# Reading an antibody interface on an ArsR-family regulator

The target is an ArsR-family transcriptional regulator from Opitutae, or possibly one domain of it. The site combines strands bearing acidic side chains with neighboring loops and helices, and the binder is an antibody Fv. Every structure here is predicted, and every statement about binding is calculated from those structures rather than measured.

Target sequence: MELIPIYECLCDPTRLRLLNVLAQGPLCVCHFQEILAEPQVKISKHLAYLRARGLVEVERQGNWMVYGLPAKPARELKANLACLQDCAQEDPVFKRDLARLKRLAPKFAETSPCGCS

Starting design: VH: EVQLVQSGAEVKKPGSSVKVSCKASGGSISDSPISWVRQAPGQGLEWMGVIDPERDITNYAQKFQGRVTITADESTSTAYMELSSLRSEDTAVYYCARQGRVTRILDSWGQGTLVTVSS VL: NFMLTQPHSVSESPGKTVTISCTRSSGDSYYFYVQWYQQRPGSAPTTVIYELYKRPSGVPDRFSGSIDSSSNSASLTISGLKTEDEADYYCQSHEAAEYVNVFGGGTKLTVL

Predicted starting complex, target first:
Amino acid sequence: MELIPIYECLCDPTRLRLLNVLAQGPLCVCHFQEILAEPQVKISKHLAYLRARGLVEVERQGNWMVYGLPAKPARELKANLACLQDCAQEDPVFKRDLARLKRLAPKFAETSPCGCS
Amino acid sequence: EVQLVQSGAEVKKPGSSVKVSCKASGGSISDSPISWVRQAPGQGLEWMGVIDPERDITNYAQKFQGRVTITADESTSTAYMELSSLRSEDTAVYYCARQGRVTRILDSWGQGTLVTVSS
Amino acid sequence: NFMLTQPHSVSESPGKTVTISCTRSSGDSYYFYVQWYQQRPGSAPTTVIYELYKRPSGVPDRFSGSIDSSSNSASLTISGLKTEDEADYYCQSHEAAEYVNVFGGGTKLTVL
């Protein structure tokens, strides 16, 4: 059972925000920076932490790294993501993150070599 | 510059099996996941399954579970799709395509392999 | 666990604009990542839009994508229609946590 490592990954506000936004689909580090309004170094550190533990996957697209949820996530991760999405509808931080994603998505399509535009 | 080249057209009898090959050139078959998609005459695209050799993952569409087997041979840089218990409804063009591991985008499609199932 | 529904066919005159819809059926899975493929007769499909909005190199900017996540719907818009745009168009998405891809039924675009 991998429960303790999963909970260690989820016991951080920034990592929960990253996972909540990734539930919408793959994103580059520059997108996370704009959505969360957090420093790139902090975002990269948390993404590396999650990747090392199998909670996110990464794919190189040109010179940029695209992050997404794993193709075959652990059952425990699936269950916790479902719980997070239920709670996210009431949490103002998660709501703001998703609202920013919706607003910024057209800009991402038109800019950046990371395929976000 | 990776290109996918598929094996030639086949004619099969009902109840038999077919194994279509998909060879990567300009790169390795294991550089990205490989998806298989078919298209019956006059019909739309239908996803069959995917292999990711680097992650040791194979997954199949529910409709084909139990009849399809997708494999890869890194030494020959070739992926294979085998469909068993063929029926006339399996007459289609079968495509392989590279798939993004994260993005799920299908690109670098092979030329297609016509499989005809007739009695 | 979901289906993607597209209109069977659409038609429009050269120089005009057409929009092709792709609607997800009910389900627990959320998706934002819709790709659009163009297929001409006798040829393999090619990508015209990926990740909702993005165009691969070589695809004209008159091809654009959009999404309404509240209605589980995506659209491909082709402006300034040319006769060479006559083709079948497929949307594609995936199950959230799976290596499972779903195609829409396809839309035949006729340019008259």

Numbering is sequential along each chain and follows no antibody scheme. In the starting model, CDR-H3 lies along the target strand around Glu59, heavy-chain Arg55 forms a salt bridge with target Glu57, and the light-chain loops reach toward target Pro26, Pro73 and Ala105. Each variant is compared with the parent, meaning the best design so far.

## 1. Heavy-chain Thr103Asn

Problem: What happens when heavy-chain Thr103Asn exchanges one small polar side chain for another in CDR-H3?

Solution: The variant is predicted to bind far worse, and the parent stays. Threonine makes a backbone hydrogen bond with target Glu59, whereas with asparagine the complex cannot be modelled reliably. Threonine's compact, branched shape may hold the loop against the strand, although there are no new contacts to check this against.

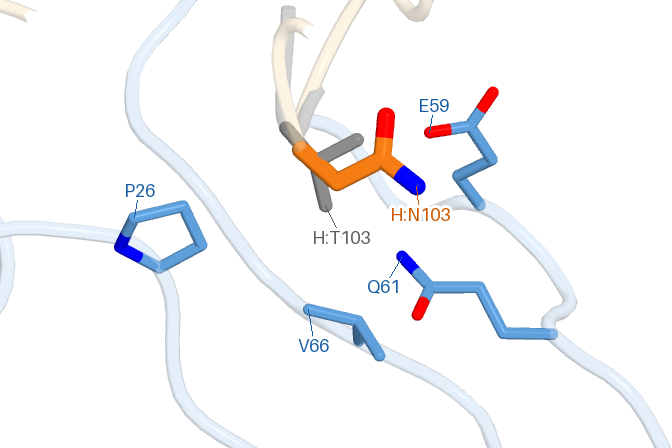
Heavy-chain Thr103Asn is shown with the old side chain gray, the new one orange, and target Pro26, Glu59, Gln61 and Val66 blue. These views use one predicted model apiece and draw its polar contacts as dashes; the discussion ignores those that don't recur across predictions.

## 2. Heavy-chain Thr58Gln and light-chain Ala96Val

Problem: How does the design respond to heavy-chain Thr58Gln in CDR-H2 together with light-chain Ala96Val in CDR-L3?

Solution: Computed binding goes up, and both replacements carry forward. Neither original residue contacts the target consistently. Now the glutamine grazes target Lys72, the valine rests against target Ala23 and Leu69, and light-chain Tyr53 gains contact with target Pro106. Valine's nonpolar packing is a plausible cause, but neither replacement is tested alone.

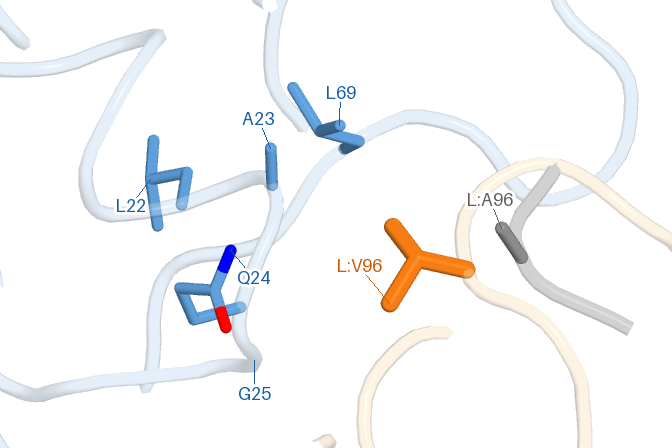
Light-chain Ala96Val appears beside target Ala23, Gln24 and Leu69.

## 3. Light-chain Ala97Leu

Problem: What does light-chain Ala97Leu do by enlarging the next side chain in CDR-L3?

Solution: It is predicted to boost binding greatly, and this variant becomes the parent. Alanine reaches only target Pro73, while leucine also meets target Leu69, Lys78 and Leu81. Together with the hydrocarbon stem of the lysine, these residues offer a nonpolar pocket that leucine probably fills more completely.

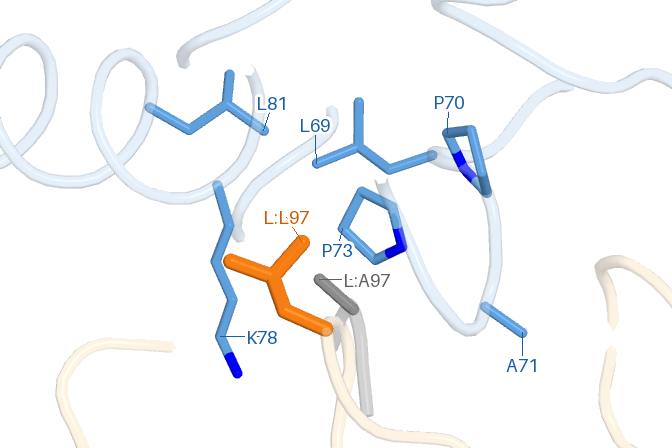
Light-chain Ala97Leu is drawn among target Leu69, Pro73, Lys78 and Leu81.

## 4. Light-chain Leu97Phe

Problem: How does an aromatic ring fare at this position, with light-chain Leu97Phe?

Solution: The calculation disfavors it, so leucine stays. Phenylalanine touches the same target residues, Leu69, Pro73, Lys78 and Leu81, so the contacts alone do not explain the decline. A flat, rigid ring may fit less comfortably than a branched aliphatic chain.

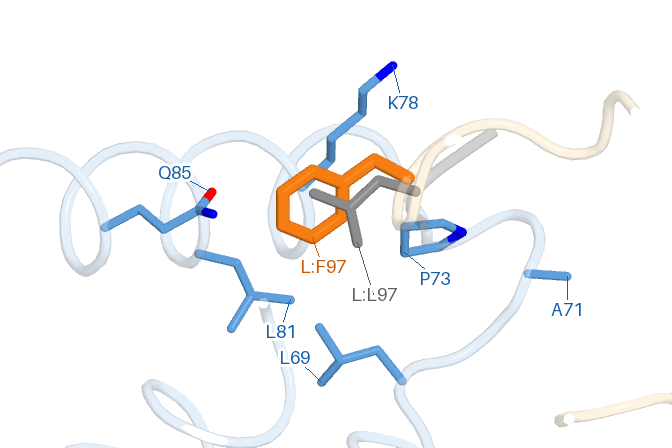
Light-chain Leu97Phe is shown with target Leu69, Pro73, Lys78, Leu81 and Gln85.

## 5. Light-chain Leu97Ser

Problem: What if light-chain Leu97Ser makes the position small and polar?

Solution: Computed binding goes down sharply, and leucine is kept. Serine touches and hydrogen-bonds to target Lys78 but gives up target Leu69, Pro73 and Leu81. Light-chain Tyr53 also loses target Pro106. A hydrogen bond, which must compete with water, apparently cannot repay the lost nonpolar burial.

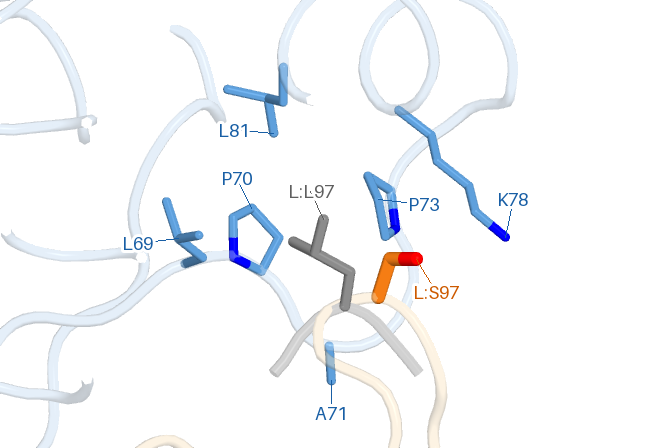
Light-chain Leu97Ser appears with target Leu69, Pro73, Lys78 and Leu81.

## 6. Light-chain Tyr30Asp

Problem: What comes of adding a negative charge to CDR-L1 with light-chain Tyr30Asp?

Solution: Predicted binding is about the same, and the parent stands. Tyrosine only brushes target Ala23 and Gln24, while aspartate forms a salt bridge with target Lys102. The cost of stripping water from the charges may cancel their attraction.

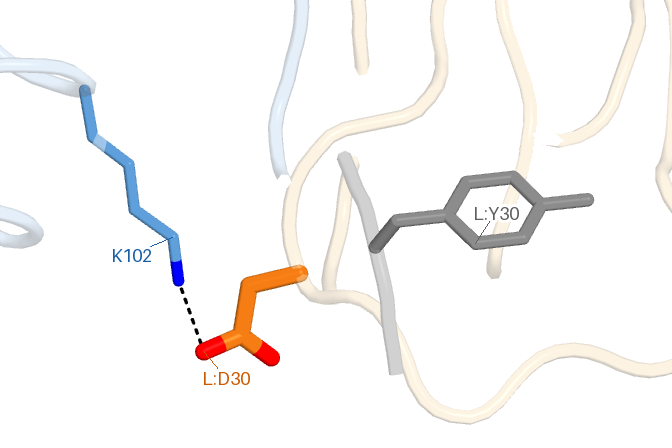
Light-chain Tyr30Asp is shown near target Lys102, with the old binder overlaid on the new pose.

## 7. Light-chain Tyr30Gly and Tyr33Arg

Problem: What is the combined effect of light-chain Tyr30Gly and Tyr33Arg, both in CDR-L1?

Solution: The pair is computed to be roughly neutral and is not adopted. Glycine retains a faint touch on target Gln24, while arginine loses the tyrosine's packing against target Pro26 and finds no stable partner. Light-chain Tyr53 leaves target Pro106. Other changes may compensate: light-chain Tyr31 now meets target Pro26, and heavy-chain Asn59 hydrogen-bonds to target Lys72.

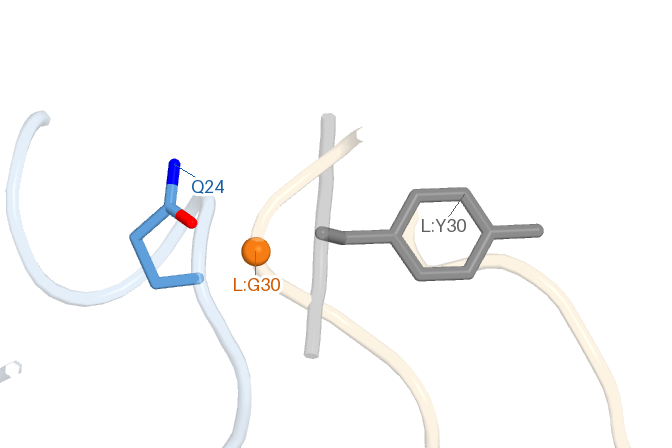
Light-chain Tyr30Gly appears near target Gln24, with the old binder superimposed on the new pose.

## 8. Light-chain Tyr30Phe

Problem: Light-chain Tyr30Phe keeps the ring and removes its hydroxyl, so what follows?

Solution: Computed binding hardly moves, and tyrosine remains. Phenylalanine lies against target Gln24 and Lys102, where tyrosine merely skims target Ala23 and Gln24. The closer contact brings no clear benefit, suggesting that this position contributes little in this parent.

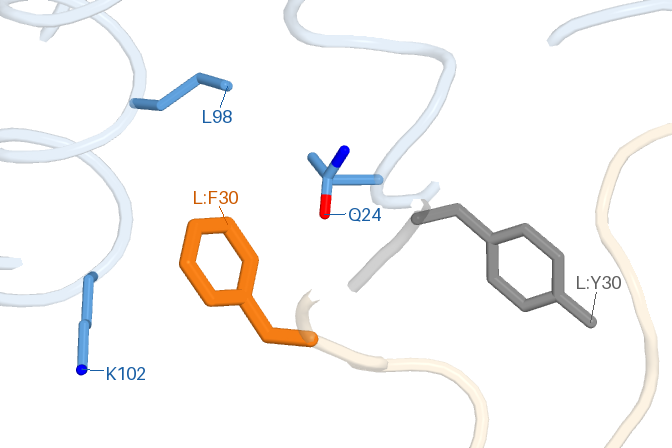
Light-chain Tyr30Phe is overlaid in the new pose beside target Gln24, Leu98 and Lys102.

## 9. Heavy-chain Arg101Asp and light-chain Leu97Ile

Problem: What results when heavy-chain Arg101Asp reverses a charge in CDR-H3 and light-chain Leu97Ile moves a branch point in CDR-L3?

Solution: The calculation strongly disfavors this variant, and it is dropped. The binder shifts on the target. Arginine's contacts with target Glu57 and Glu59 give way to aspartate's glancing ones with target Ala82 and Gln85, and isoleucine sits on target Ala99, outside leucine's pocket. Packing is also lost between heavy-chain Thr103 and target Glu59, and between light-chain Tyr53 and target Pro106. The acidic strand may repel aspartate, but either replacement could be responsible.

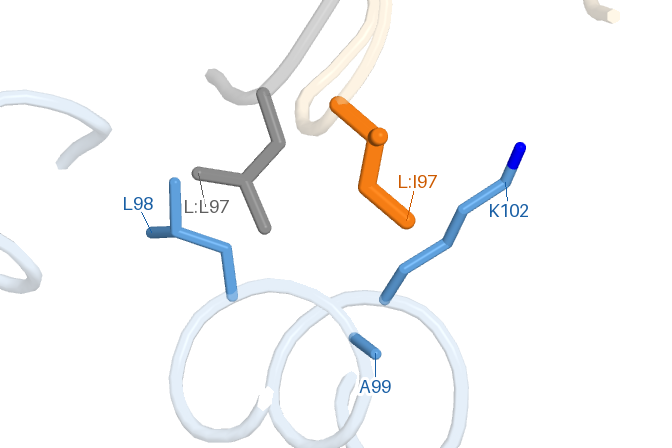
Light-chain Leu97Ile is overlaid in the new pose with target Leu98, Ala99 and Lys102.

## 10. Light-chain Tyr99Leu

Problem: How does light-chain Tyr99Leu, an aromatic-to-aliphatic replacement in CDR-L3, compare with the parent?

Solution: It is predicted to bind about equally well and is not carried forward. Like tyrosine, leucine rests on target Ala71. It adds a backbone-to-backbone hydrogen bond there and contacts target Lys72, which heavy-chain Ile57 relinquishes. These gains and losses seem to balance.

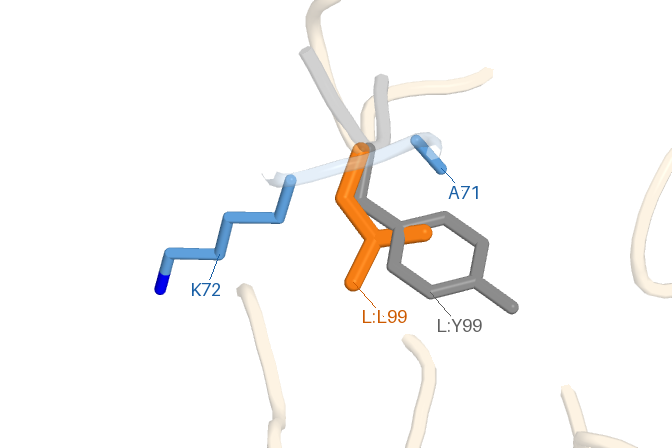
Light-chain Tyr99Leu is drawn beside target Ala71 and Lys72.

## 11. Light-chain Tyr30Trp

Problem: What does a larger ring do in CDR-L1, as in light-chain Tyr30Trp?

Solution: The calculation shows no real preference, so the parent is retained. Tyrosine's marginal contacts disappear, and tryptophan makes no lasting ones. Elsewhere, heavy-chain Asn59 hydrogen-bonds to target Lys72 and light-chain Phe32 meets target Leu101 and Ala105, without a net predicted gain.

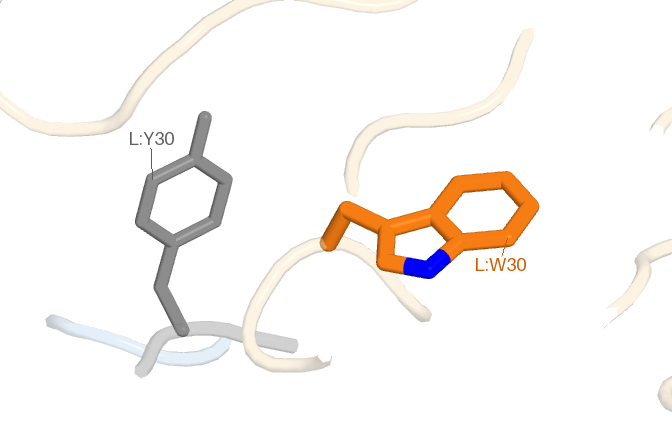
Light-chain Tyr30Trp is overlaid in the new pose, with no target residue close enough to draw.

## 12. Light-chain Glu98Gln

Problem: What happens when light-chain Glu98Gln removes a charge from CDR-L3 while preserving shape?

Solution: The replacement is predicted to diminish binding, and glutamate stays. Its salt bridge with target Lys78 is lost, leaving glutamine only grazing target Ala71. Because the side chains are so similar in size, the charge is probably what matters.

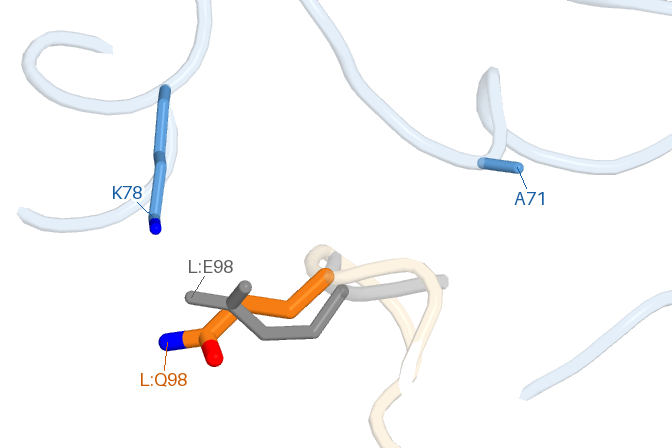
Light-chain Glu98Gln appears with target Ala71 and Lys78.

## 13. Heavy-chain Arg101His

Problem: How does CDR-H3 respond when heavy-chain Arg101His trades a long, positive side chain for a compact ring?

Solution: The replacement is computed to be highly favorable, making this variant the parent. Histidine keeps arginine's packing against target Glu57 and its backbone hydrogen bond with target Glu59. It also packs against that Glu59 and hydrogen-bonds to the backbone of target Val58.

Light-chain Tyr31 meanwhile gains a hydrogen bond to the backbone of target Pro26 and contacts with target Leu27 and Leu101, although light-chain Tyr53 loses target Pro106. A close fit with well-placed hydrogen bonds seems to count for more here than a full positive charge.

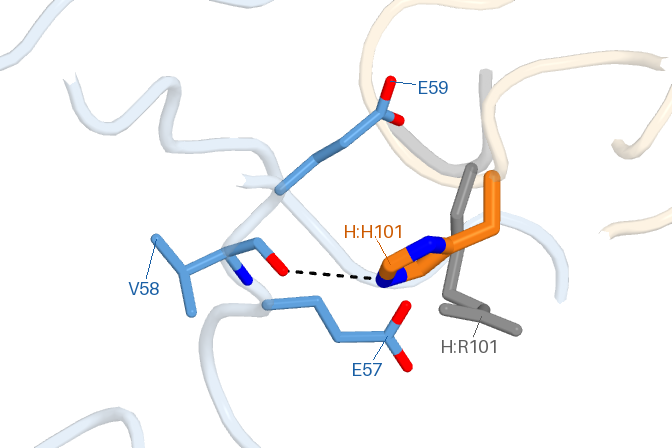
Heavy-chain Arg101His is shown against target Glu57, Val58 and Glu59.

## 14. Light-chain Tyr30Gly

Problem: What does light-chain Tyr30Gly do on its own in the new parent?

Solution: The variant is predicted to bind worse and is set aside. In this parent, tyrosine packs against target Gln24, Leu98 and Lys102, whereas glycine scarcely reaches that lysine. The earlier neutral result involved a loosely engaged tyrosine and an accompanying replacement, so the ring may simply have more to lose now.

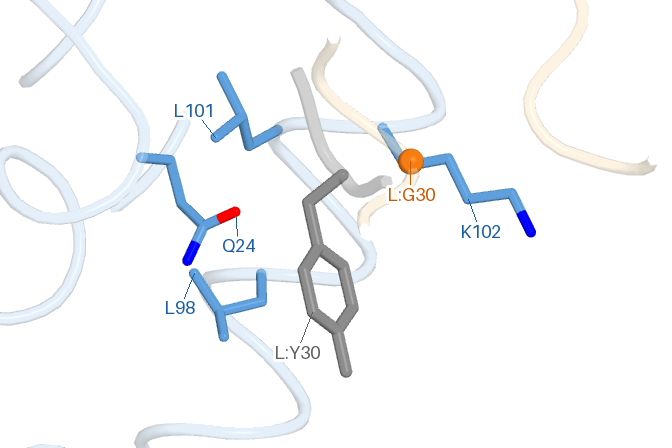
Light-chain Tyr30Gly is drawn with target Gln24, Leu98, Leu101 and Lys102.

## 15. Light-chain Ser29Ala

Problem: What is the effect of removing a neighboring CDR-L1 hydroxyl with light-chain Ser29Ala?

Solution: Computed binding goes down, so serine is retained. Serine only skims target Lys102, and alanine only skims target Gln24. However, light-chain Tyr30, Tyr31 and Tyr53 lose target Leu98, Leu27 and Phe108, respectively. Light-chain Tyr53 picks up target Ala105 and Pro106, and light-chain Lys54 meets target Trp64. Serine may act indirectly by positioning its loop.

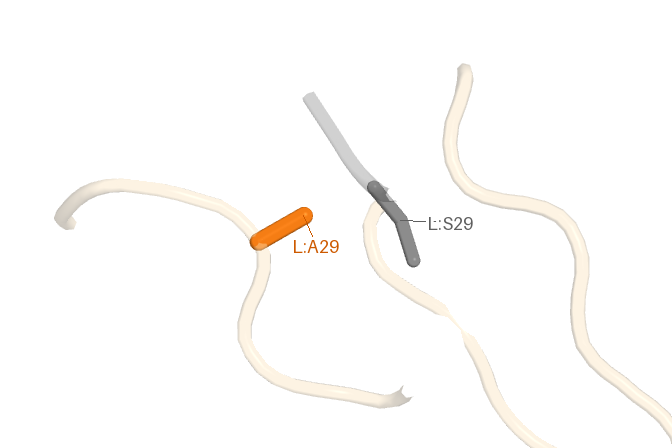
Light-chain Ser29Ala is shown with no target residue near enough to include.

## 16. Heavy-chain Thr103Tyr

Problem: What if heavy-chain Thr103Tyr places an aromatic ring in CDR-H3?

Solution: It is computed to be highly unfavorable, and the parent stays. Threonine hydrogen-bonds to target Glu59 through both backbone and side chain, and nestles against target Glu59 and Val66. Tyrosine yields no trustworthy bound arrangement. Since the smaller asparagine fares similarly, threonine's particular shape and hydroxyl placement probably matter beyond size alone.

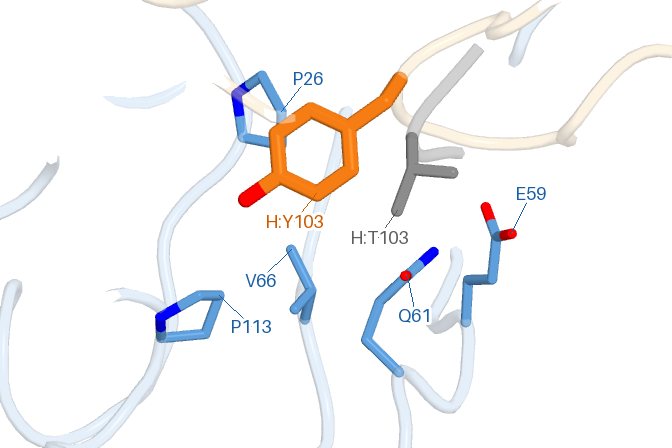
Heavy-chain Thr103Tyr appears with target Pro26, Glu59, Gln61, Val66 and Pro113.

## 17. Heavy-chain Arg104Met and light-chain Glu51Leu

Problem: What follows when heavy-chain Arg104Met in CDR-H3 and light-chain Glu51Leu in CDR-L2 make charged positions nonpolar?

Solution: Predicted binding is essentially unchanged, and neither replacement is kept. Methionine rests on target Ala71 as arginine does. Leucine packs against target Val66, where glutamate only brushes target Gln61 and Val66. Contacts gained elsewhere, such as heavy-chain Ile105 with target Gln61, may be offset by losses, including the hydrogen bond from light-chain Tyr53 to target Ser112.

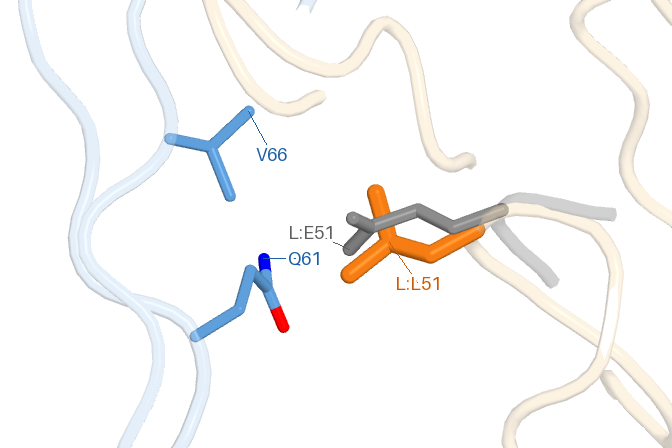
Light-chain Glu51Leu is drawn beside target Gln61 and Val66.

## What this target wants from a binder

The best design is variant 13, which is predicted to bind far better than the start and has a confidently modelled interface. It carries heavy-chain Thr58Gln and Arg101His with light-chain Ala96Val and Ala97Leu.

Final design: VH: EVQLVQSGAEVKKPGSSVKVSCKASGGSISDSPISWVRQAPGQGLEWMGVIDPERDIQNYAQKFQGRVTITADESTSTAYMELSSLRSEDTAVYYCARQGHVTRILDSWGQGTLVTVSS VL: NFMLTQPHSVSESPGKTVTISCTRSSGDSYYFYVQWYQQRPGSAPTTVIYELYKRPSGVPDRFSGSIDSSSNSASLTISGLKTEDEADYYCQSHEVLEYVNVFGGGTKLTVL

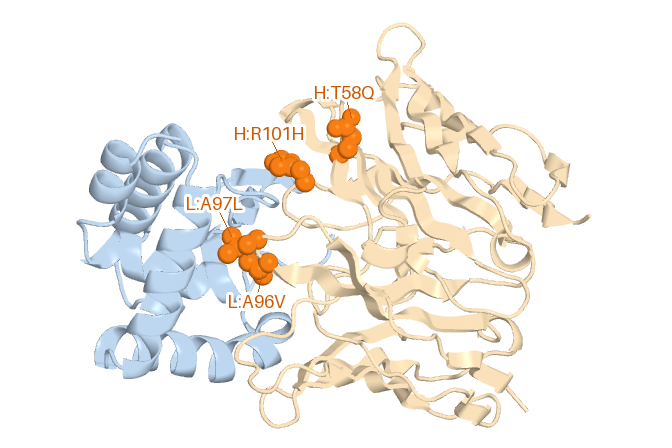
The whole final complex shows the target in pale blue and the binder in pale orange, with side chains that differ from the start as orange spheres.

Along the target strand from Glu57 to Glu59, the predictions favor a closely fitted, hydrogen-bonded CDR-H3 with heavy-chain His101 and Thr103. Heavy-chain Val102 and Arg55 also engage this strand, though neither is varied.

In CDR-L3, they favor aliphatic light-chain Leu97 against target Leu69, Pro73 and Leu81, and acidic light-chain Glu98 opposite target Lys78. Light-chain Val96 adds nonpolar contact, but its support comes only from a paired replacement. In CDR-L1, once heavy-chain His101 is present, they favor keeping light-chain Ser29 and Tyr30 beside the well-packed Tyr31.

The calculations argue against asparagine or tyrosine at heavy-chain 103, small or aromatic side chains at light-chain 97, neutralizing light-chain 98, and combining heavy-chain Asp101 with light-chain Ile97. Extra contacts do not always raise predicted binding, and a position that looks tolerant in one parent deserves a fresh check in the next.